User: What chemical problem does this site on transcription elongation factor Spt5 pose for an antibody Fv?

The target sequence is: MIVPIRVIIDREKIAMEYIEKEIKLRKLDISALLFLEDLKGYIFLEGEQEDINRAIYGAPHVRGIIKKPVDIKEIKRYLVKEKPSVELNIGDIIEILSGPFKGEKGRITRINEAKKELTIELLEAVVPIPLTISANIVRIVEKKKE

The starting Fv is: VH: QVQLQQSDAELVKPGASVKISCKASGYPFPWIDEHWVKQKPEQGLEWIGYILPLDDDIKYNEKFKGKATLTADKSSSTAYMQLNSLTSEDSAVYFCKMDAAGYWGQGTTLTVSS VL: DIVMTQSQKFMSTSLGNRVSVTCKASQNVDKVLAWFQQKPGQSPKTLIYSASKRFSGVPDRFTGSGSGTDFTLTINNVQSEDLAEYFCQQNLDPPYTFGGGTKLEIK

Here is the predicted structure of the unmutated complex.
Amino acid sequence: MIVPIRVIIDREKIAMEYIEKEIKLRKLDISALLFLEDLKGYIFLEGEQEDINRAIYGAPHVRGIIKKPVDIKEIKRYLVKEKPSVELNIGDIIEILSGPFKGEKGRITRINEAKKELTIELLEAVVPIPLTISANIVRIVEKKKE
Amino acid sequence: QVQLQQSDAELVKPGASVKISCKASGYPFPWIDEHWVKQKPEQGLEWIGYILPLDDDIKYNEKFKGKATLTADKSSSTAYMQLNSLTSEDSAVYFCKMDAAGYWGQGTTLTVSS
Amino acid sequence: DIVMTQSQKFMSTSLGNRVSVTCKASQNVDKVLAWFQQKPGQSPKTLIYSASKRFSGVPDRFTGSGSGTDFTLTINNVQSEDLAEYFCQQNLDPPYTFGGGTKLEIK
Repeated sequence: MIVPIRVIIDREKIAMEYIEKEIKLRKLDISALLFLEDLKGYIFLEGEQEDINRAIYGAPHVRGIIKKPVDIKEIKRYLVKEKPSVELNIGDIIEILSGPFKGEKGRITRINEAKKELTIELLEAVVPIPLTISANIVRIVEKKKE
Repeated sequence: QVQLQQSDAELVKPGASVKISCKASGYPFPWIDEHWVKQKPEQGLEWIGYILPLDDDIKYNEKFKGKATLTADKSSSTAYMQLNSLTSEDSAVYFCKMDAAGYWGQGTTLTVSS
Repeated sequence: DIVMTQSQKFMSTSLGNRVSVTCKASQNVDKVLAWFQQKPGQSPKTLIYSASKRFSGVPDRFTGSGSGTDFTLTINNVQSEDLAEYFCQQNLDPPYTFGGGTKLEIK
């Protein structure tokens, strides 16, 4: 199951580092630990509820747990990876072609080749949300300049 | 892009109730707290509470428990605040706000007349 | 409740000057603080969140600083459209309290 954890905005990565250490130390059955730049104030854990509860216990900046697990389909457009049709590099400017941020432009900050995901920062975001999206729902607007 | 459109100004009698709406667009409404704020002339700003539409989690300022009731309708992307047992102290401008520090609605003026 | 104090209720300045609006929290609020601008007859607008991050569309002449209990909003190169009231708010611990406001006048 995927469980959203509410975290103080801009403290998500600090909380994730703590939680990641707890998962490794206690060898908890947690298959995923995610921050979606598009949804600031949230961290997502995939695993058994009891192990999730142990992983976040005492974690800094946690505001609470959303007791209703989310279906993967509710966040799938932020996670789904499709093979990119063109080579993408860190620093490239892209336009998002699908989802709630369709039409927005962003700069690639991270590429996960194994999962075919991009982390981007929206150039004109209402909230500065780094976004992890499928490489297949973007197009290049501007290549990185050297 | 992001817009919060509040319902029109209200003129009501003491003891009545009013329900102010805040229609949201341009962001993932269920995942974002909707905050409500009261402003009286010369008295500054007071935080009333928030609702998370995703799971209807609500936090109230203790001062407004029993006075305000927060609800949300995910299908229409609309948050509501009902104010009960109105008195002249409830006359103010009421704002909805996206998140703790996001976009603000235009405000709804409530006047409670005798 | 965390009390937010803006000790300067009124400030007056000239175009092009630098002004600083201060906000003090009664307890440590880390960096979980926002600044809002309210022009006469308008709703508030968010300027700064997380103590120092500019909200979308906010000119870079607005800067926020501070952590813990002492916070500052600095307006460089003051423009005529900066005539407004400025509020801080802590968002760490409910109730999320506001400062009393600072009215900026432009000579």

Model: The site mixes exposed hydrophobic side chains with charges of both signs, so a binder must cover the greasy surface while giving each buried charge a partner. All structures and effects on binding described here are computed, not measured. HC and LC mark the binder's heavy and light chains, each numbered sequentially, and residues with neither label belong to the target.

At the start, HC Trp31 lies against Pro4, Leu39, Tyr42, Phe44, Val70 and Ile75. HC Asp33 and HC Asp57 pair with Arg6, while HC Asp33 and HC Tyr50 hold Arg63. The light chain faces the loop from Ile8 to Arg11. Each trial is compared with the parent, the best design so far.

User: What does LC S56G do?

Model: The predicted effect is neutral. Neither serine nor glycine makes a lasting target contact from this CDR-L2 position, so there seems little to gain or lose. The parent stays.

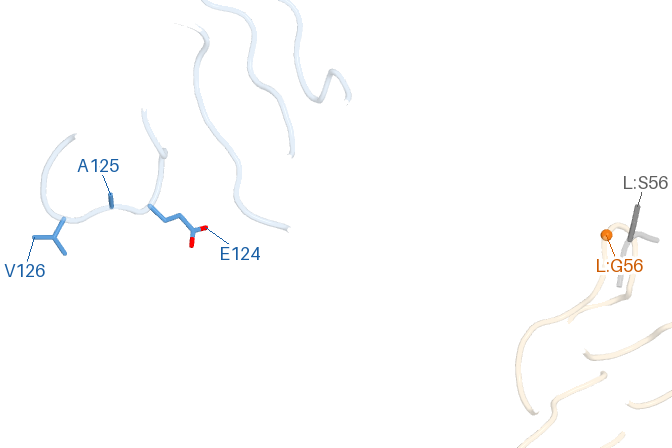
LC S56G is shown with Glu124, Ala125 and Val126, with the old side chain in gray, the new residue in orange and the target's residues in blue. In every panel, a dashed line is a polar contact in that particular model; the text goes by what most predictions agree on, which may be fewer bonds.

User: And HC L52F, in CDR-H2?

Model: It is predicted to bind worse and is dropped. HC Leu52 rests against Arg6, but with phenylalanine the complex cannot be placed reliably. A rigid ring may fit poorly beside this arginine and its acidic partners, though no dependable structure confirms that.

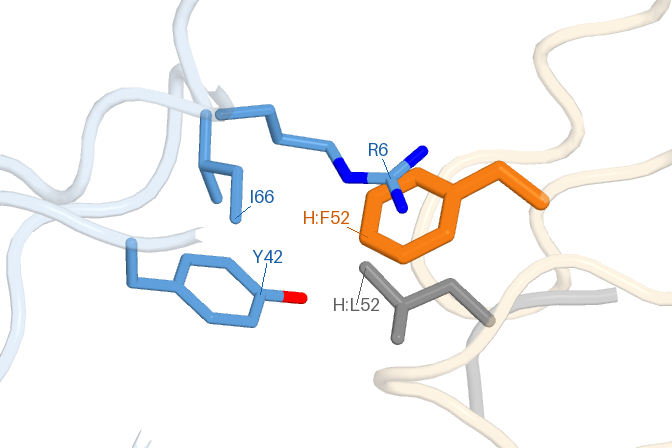
HC L52F is shown with Arg6, Tyr42 and Ile66.

User: How does LC S50N fare?

Model: Predicted binding is about the same, so the parent stands. In CDR-L2, LC Ser50 hydrogen-bonds to Asp10, whereas asparagine bonds to the backbone of Ile9. LC Tyr49 takes over at Asp10, and LC Asp30 loses its salt bridge to Arg11. These exchanges appear to cancel.

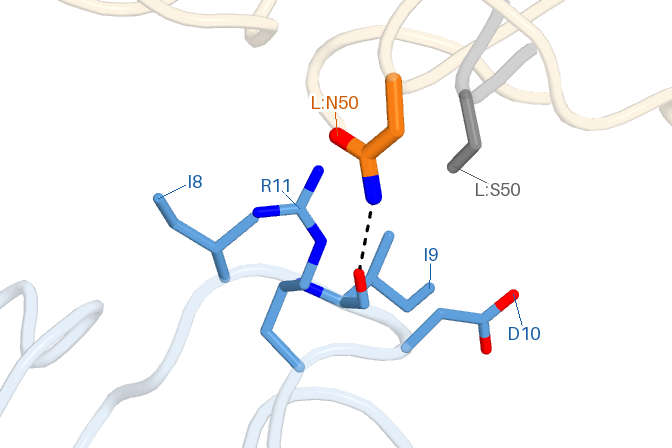
LC S50N is shown with Ile8, Ile9, Asp10 and Arg11.

User: What about a ring there, LC S50Y?

Model: The modelled interface is about as good as before, and serine stays. Tyrosine gives up the bond to Asp10 to lie against Ile8 and Arg11, and the pose shifts. LC Tyr49 again bonds to Asp10, but LC Lys53 leaves that acid and nears the like-charged Arg11. LC Asp30 loses Arg11 and LC Val32 loses Ile8. The ring's new contacts may just offset these losses.

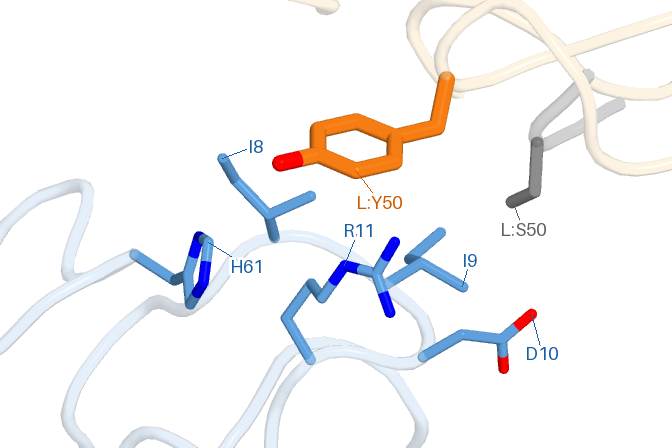
LC S50Y is shown with Ile8, Ile9, Asp10, Arg11 and His61.

User: What happens with HC A101Y?

Model: It is predicted to improve binding and joins the parent. Alanine at this CDR-H3 position has no stable contact, while tyrosine reaches Ile9. The ring probably helps by covering hydrophobic surface that a methyl group cannot reach.

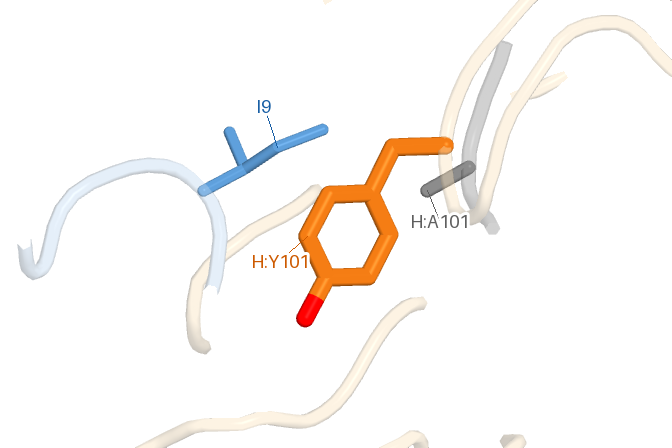
HC A101Y is shown with Ile9, with the old binder overlaid on the new pose.

User: And LC K31W, in CDR-L1?

Model: The predicted effect is negative, so lysine remains. LC Lys31 only grazes Arg11. Tryptophan lies against it, but LC Ser50 loses its hydrogen bond to Asp10. Aromatic rings can pair well with arginine, yet here the bulk may cost more in neighboring polar contacts than it returns.

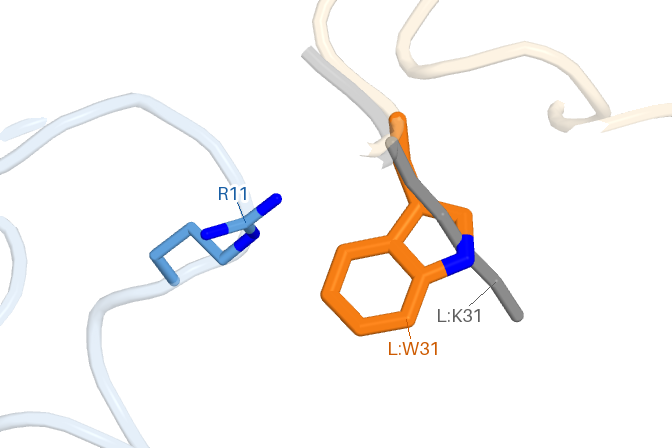
LC K31W is shown with Arg11.

User: Does LC L92I change anything?

Model: Predicted binding is essentially unchanged, and it is not kept. Both isomers merely brush Ile8 from CDR-L3, which probably makes their branching unimportant. Elsewhere, HC Pro28 loses contact with Tyr78 at no evident cost.

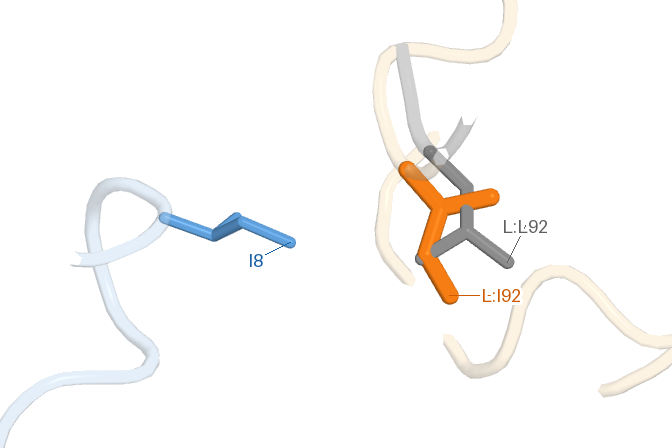
LC L92I is shown with Ile8.

User: How about LC D30L?

Model: It is predicted to impair binding and is dropped. This CDR-L1 aspartate forms a salt bridge with Arg11, whereas leucine only skims His61. HC Trp31 also loses Ile75. Removing negative charge near Arg11 is a plausible cause, but the bridge alone may not explain it, since LC S50N and LC S50Y lose it without a net penalty.

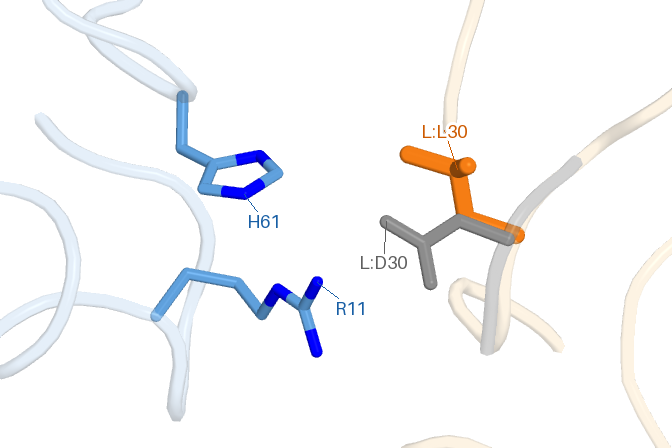
LC D30L is shown with Arg11 and His61.

User: What does HC L52R do?

Model: The predicted effect is roughly neutral, so leucine stays. Where leucine leans on Arg6, arginine brings a like charge close to it and contacts Ile66, and the pose shifts. HC Asp99 gains a salt bridge to Arg6, and LC Asn91 a backbone hydrogen bond to Arg63. Meanwhile HC Asp33 and HC Tyr50 release Arg63, and HC Leu54 leaves Ile66. A long, flexible side chain seems tolerable here, at the price of rearrangement.

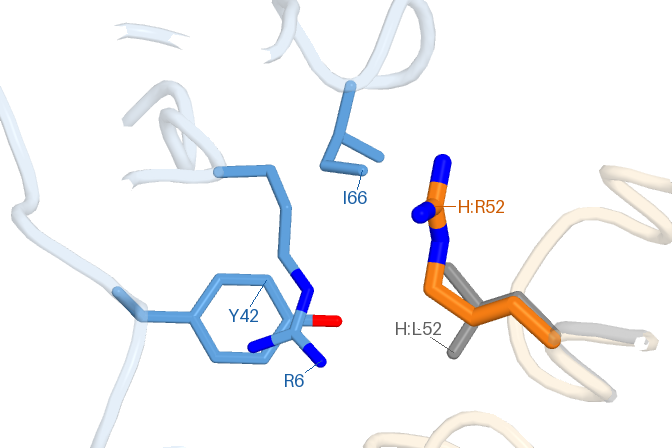
HC L52R is shown with Arg6, Tyr42 and Ile66, with the old binder overlaid on the new pose.

User: And the charge reversal LC K31E?

Model: It is predicted to bind better and is carried forward with HC A101Y. Lysine sits at the edge of Arg11, while glutamate lies along it and forms a salt bridge, which LC Asp30 gives up. The likely benefit is that a positive neighbor of Arg11 becomes a negative one. Set beside the tryptophan result, this suggests that complementary charge matters more here than contact area.

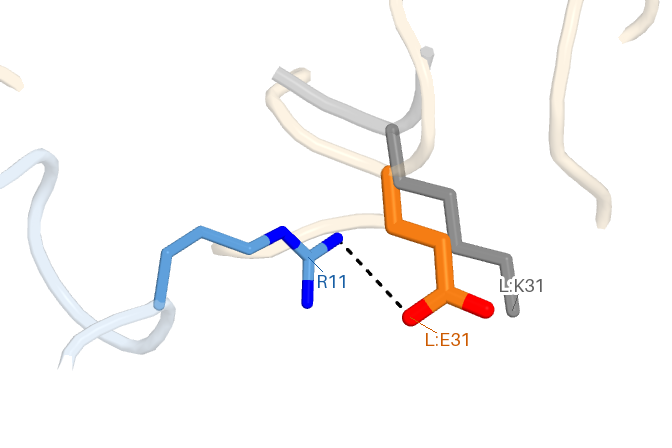
LC K31E is shown with Arg11.

User: What comes of HC L52Y?

Model: It is predicted to bind far worse and is discarded. Leucine's contact with Arg6 gives way to a complex with no trustworthy placement, so contacts cannot explain the result. With phenylalanine also unfavorable and arginine tolerated, the likely difficulty is a broad, rigid ring rather than length.

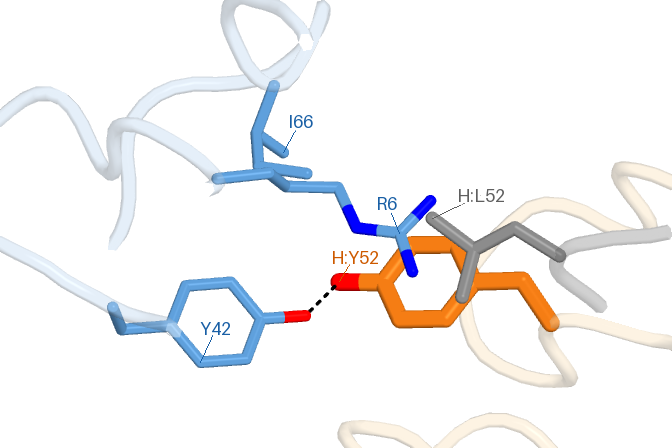
HC L52Y is shown with Arg6, Tyr42 and Ile66.

User: And LC S50L?

Model: The modelled interface deteriorates, and serine is retained. Serine now both rests against Asp10 and hydrogen-bonds to it, while leucine has no side-chain donor and lies against Arg11 instead. HC Tyr50 loses Arg63, and HC Asp99 and HC Tyr101 lose Ile9. The cost may lie in this wider loosening as much as in the missing bond.

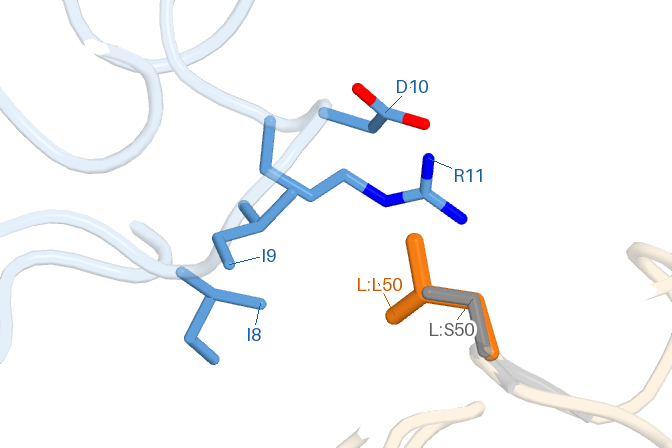
LC S50L is shown with Ile8, Ile9, Asp10 and Arg11, with the old binder overlaid on the new pose.

User: How does LC S50N fare on the present parent?

Model: This time it is predicted to impair binding, so it is not adopted. As before, asparagine trades Asp10 for the Ile9 backbone, and LC Tyr49 bonds to Asp10. HC Pro28 gains Leu39, but HC Trp31 loses Val70, HC Tyr50 loses Arg63 and HC Asp99 loses Ile9. The substitution's effect seems to depend on its background, though HC A101Y and LC K31E have both arrived since, so neither can be singled out.

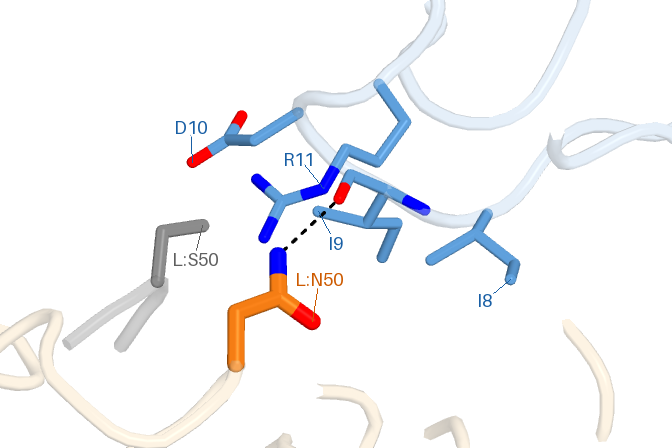
LC S50N is shown with Ile8, Ile9, Asp10 and Arg11.

User: What about LC L92V?

Model: The modelled interface holds about level, and the parent stays. Leucine lightly touches Ile8 and His61, and valine only Ile8. As with isoleucine, the position seems too peripheral for a small aliphatic change to matter.

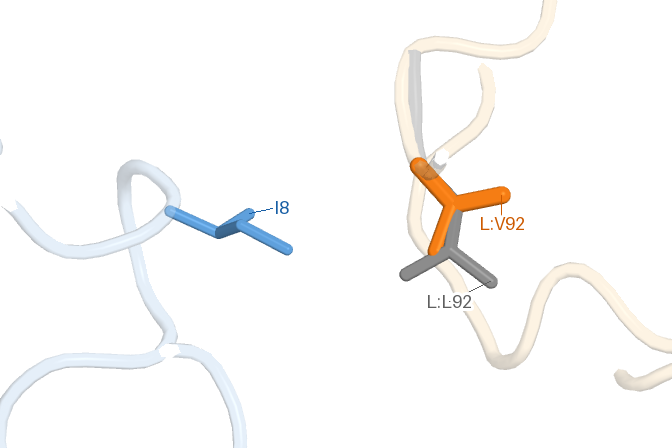
LC L92V is shown with Ile8, with the old binder overlaid on the new pose.

User: And LC Y49Q, in the framework?

Model: The predicted effect is positive, and the substitution is kept. In the parent, tyrosine has no persistent target contact, while glutamine hydrogen-bonds to Asp10 alongside LC Ser50. Its flexible amide probably reaches the carboxylate more easily than a hydroxyl fixed on a ring. LC Lys53 no longer lies against Asp10 and moves near the like-charged Lys40, but it keeps its salt bridge to Asp10.

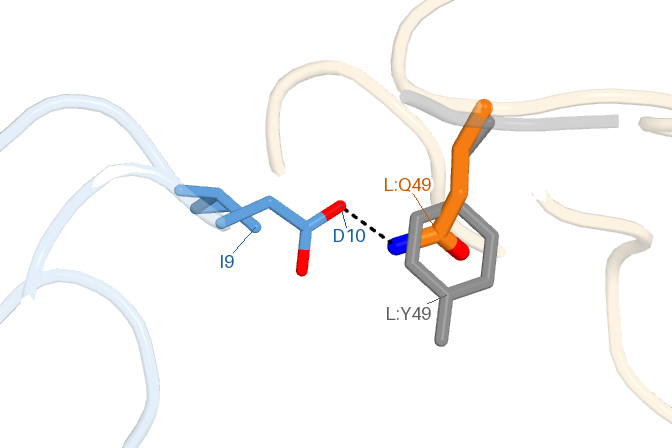
LC Y49Q is shown with Ile9 and Asp10.

User: Which design is best overall?

Model: The one with HC A101Y and LC K31E/Y49Q. It is predicted to bind far better than the start, and its interface is modelled with confidence.

Its sequence is: VH: QVQLQQSDAELVKPGASVKISCKASGYPFPWIDEHWVKQKPEQGLEWIGYILPLDDDIKYNEKFKGKATLTADKSSSTAYMQLNSLTSEDSAVYFCKMDAYGYWGQGTTLTVSS VL: DIVMTQSQKFMSTSLGNRVSVTCKASQNVDEVLAWFQQKPGQSPKTLIQSASKRFSGVPDRFTGSGSGTDFTLTINNVQSEDLAEYFCQQNLDPPYTFGGGTKLEIK

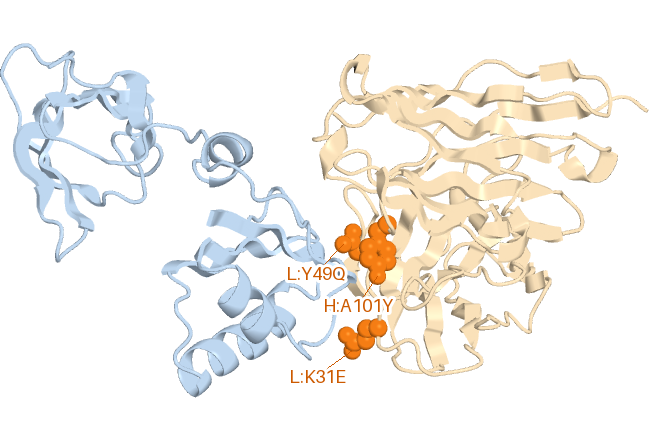
The whole final complex is shown with the target in pale blue, the binder in pale orange and the side chains that differ from the start as orange spheres.

User: So what does this target want from a binder?

Model: The modelled interface rests on HC Trp31 in the hydrophobic patch around Tyr42 and Phe44, with HC Pro28 beside it, and on HC Asp33, HC Asp57 and HC Tyr50 meeting Arg6 and Arg63. HC Leu54 covers Ile66 and LC Val32 covers Ile8. None of these is varied, so their importance is inferred from contacts.

The predictions favor matching the loop from Ile9 to Arg11 residue by residue. Ile9 suits a ring at HC position 101. Asp10 suits glutamine at LC 49 and a small donor, serine, at LC 50, backed by LC Lys53. Arg11 suits glutamate at LC 31, with LC Asp30 retained nearby.

They disfavor aromatic rings at HC 52, where leucine serves well, as well as tryptophan at LC 31, leucine at LC 30 or LC 50, and asparagine at LC 50 in the improved background. The substitutions tried at LC 56 and LC 92 make little predicted difference.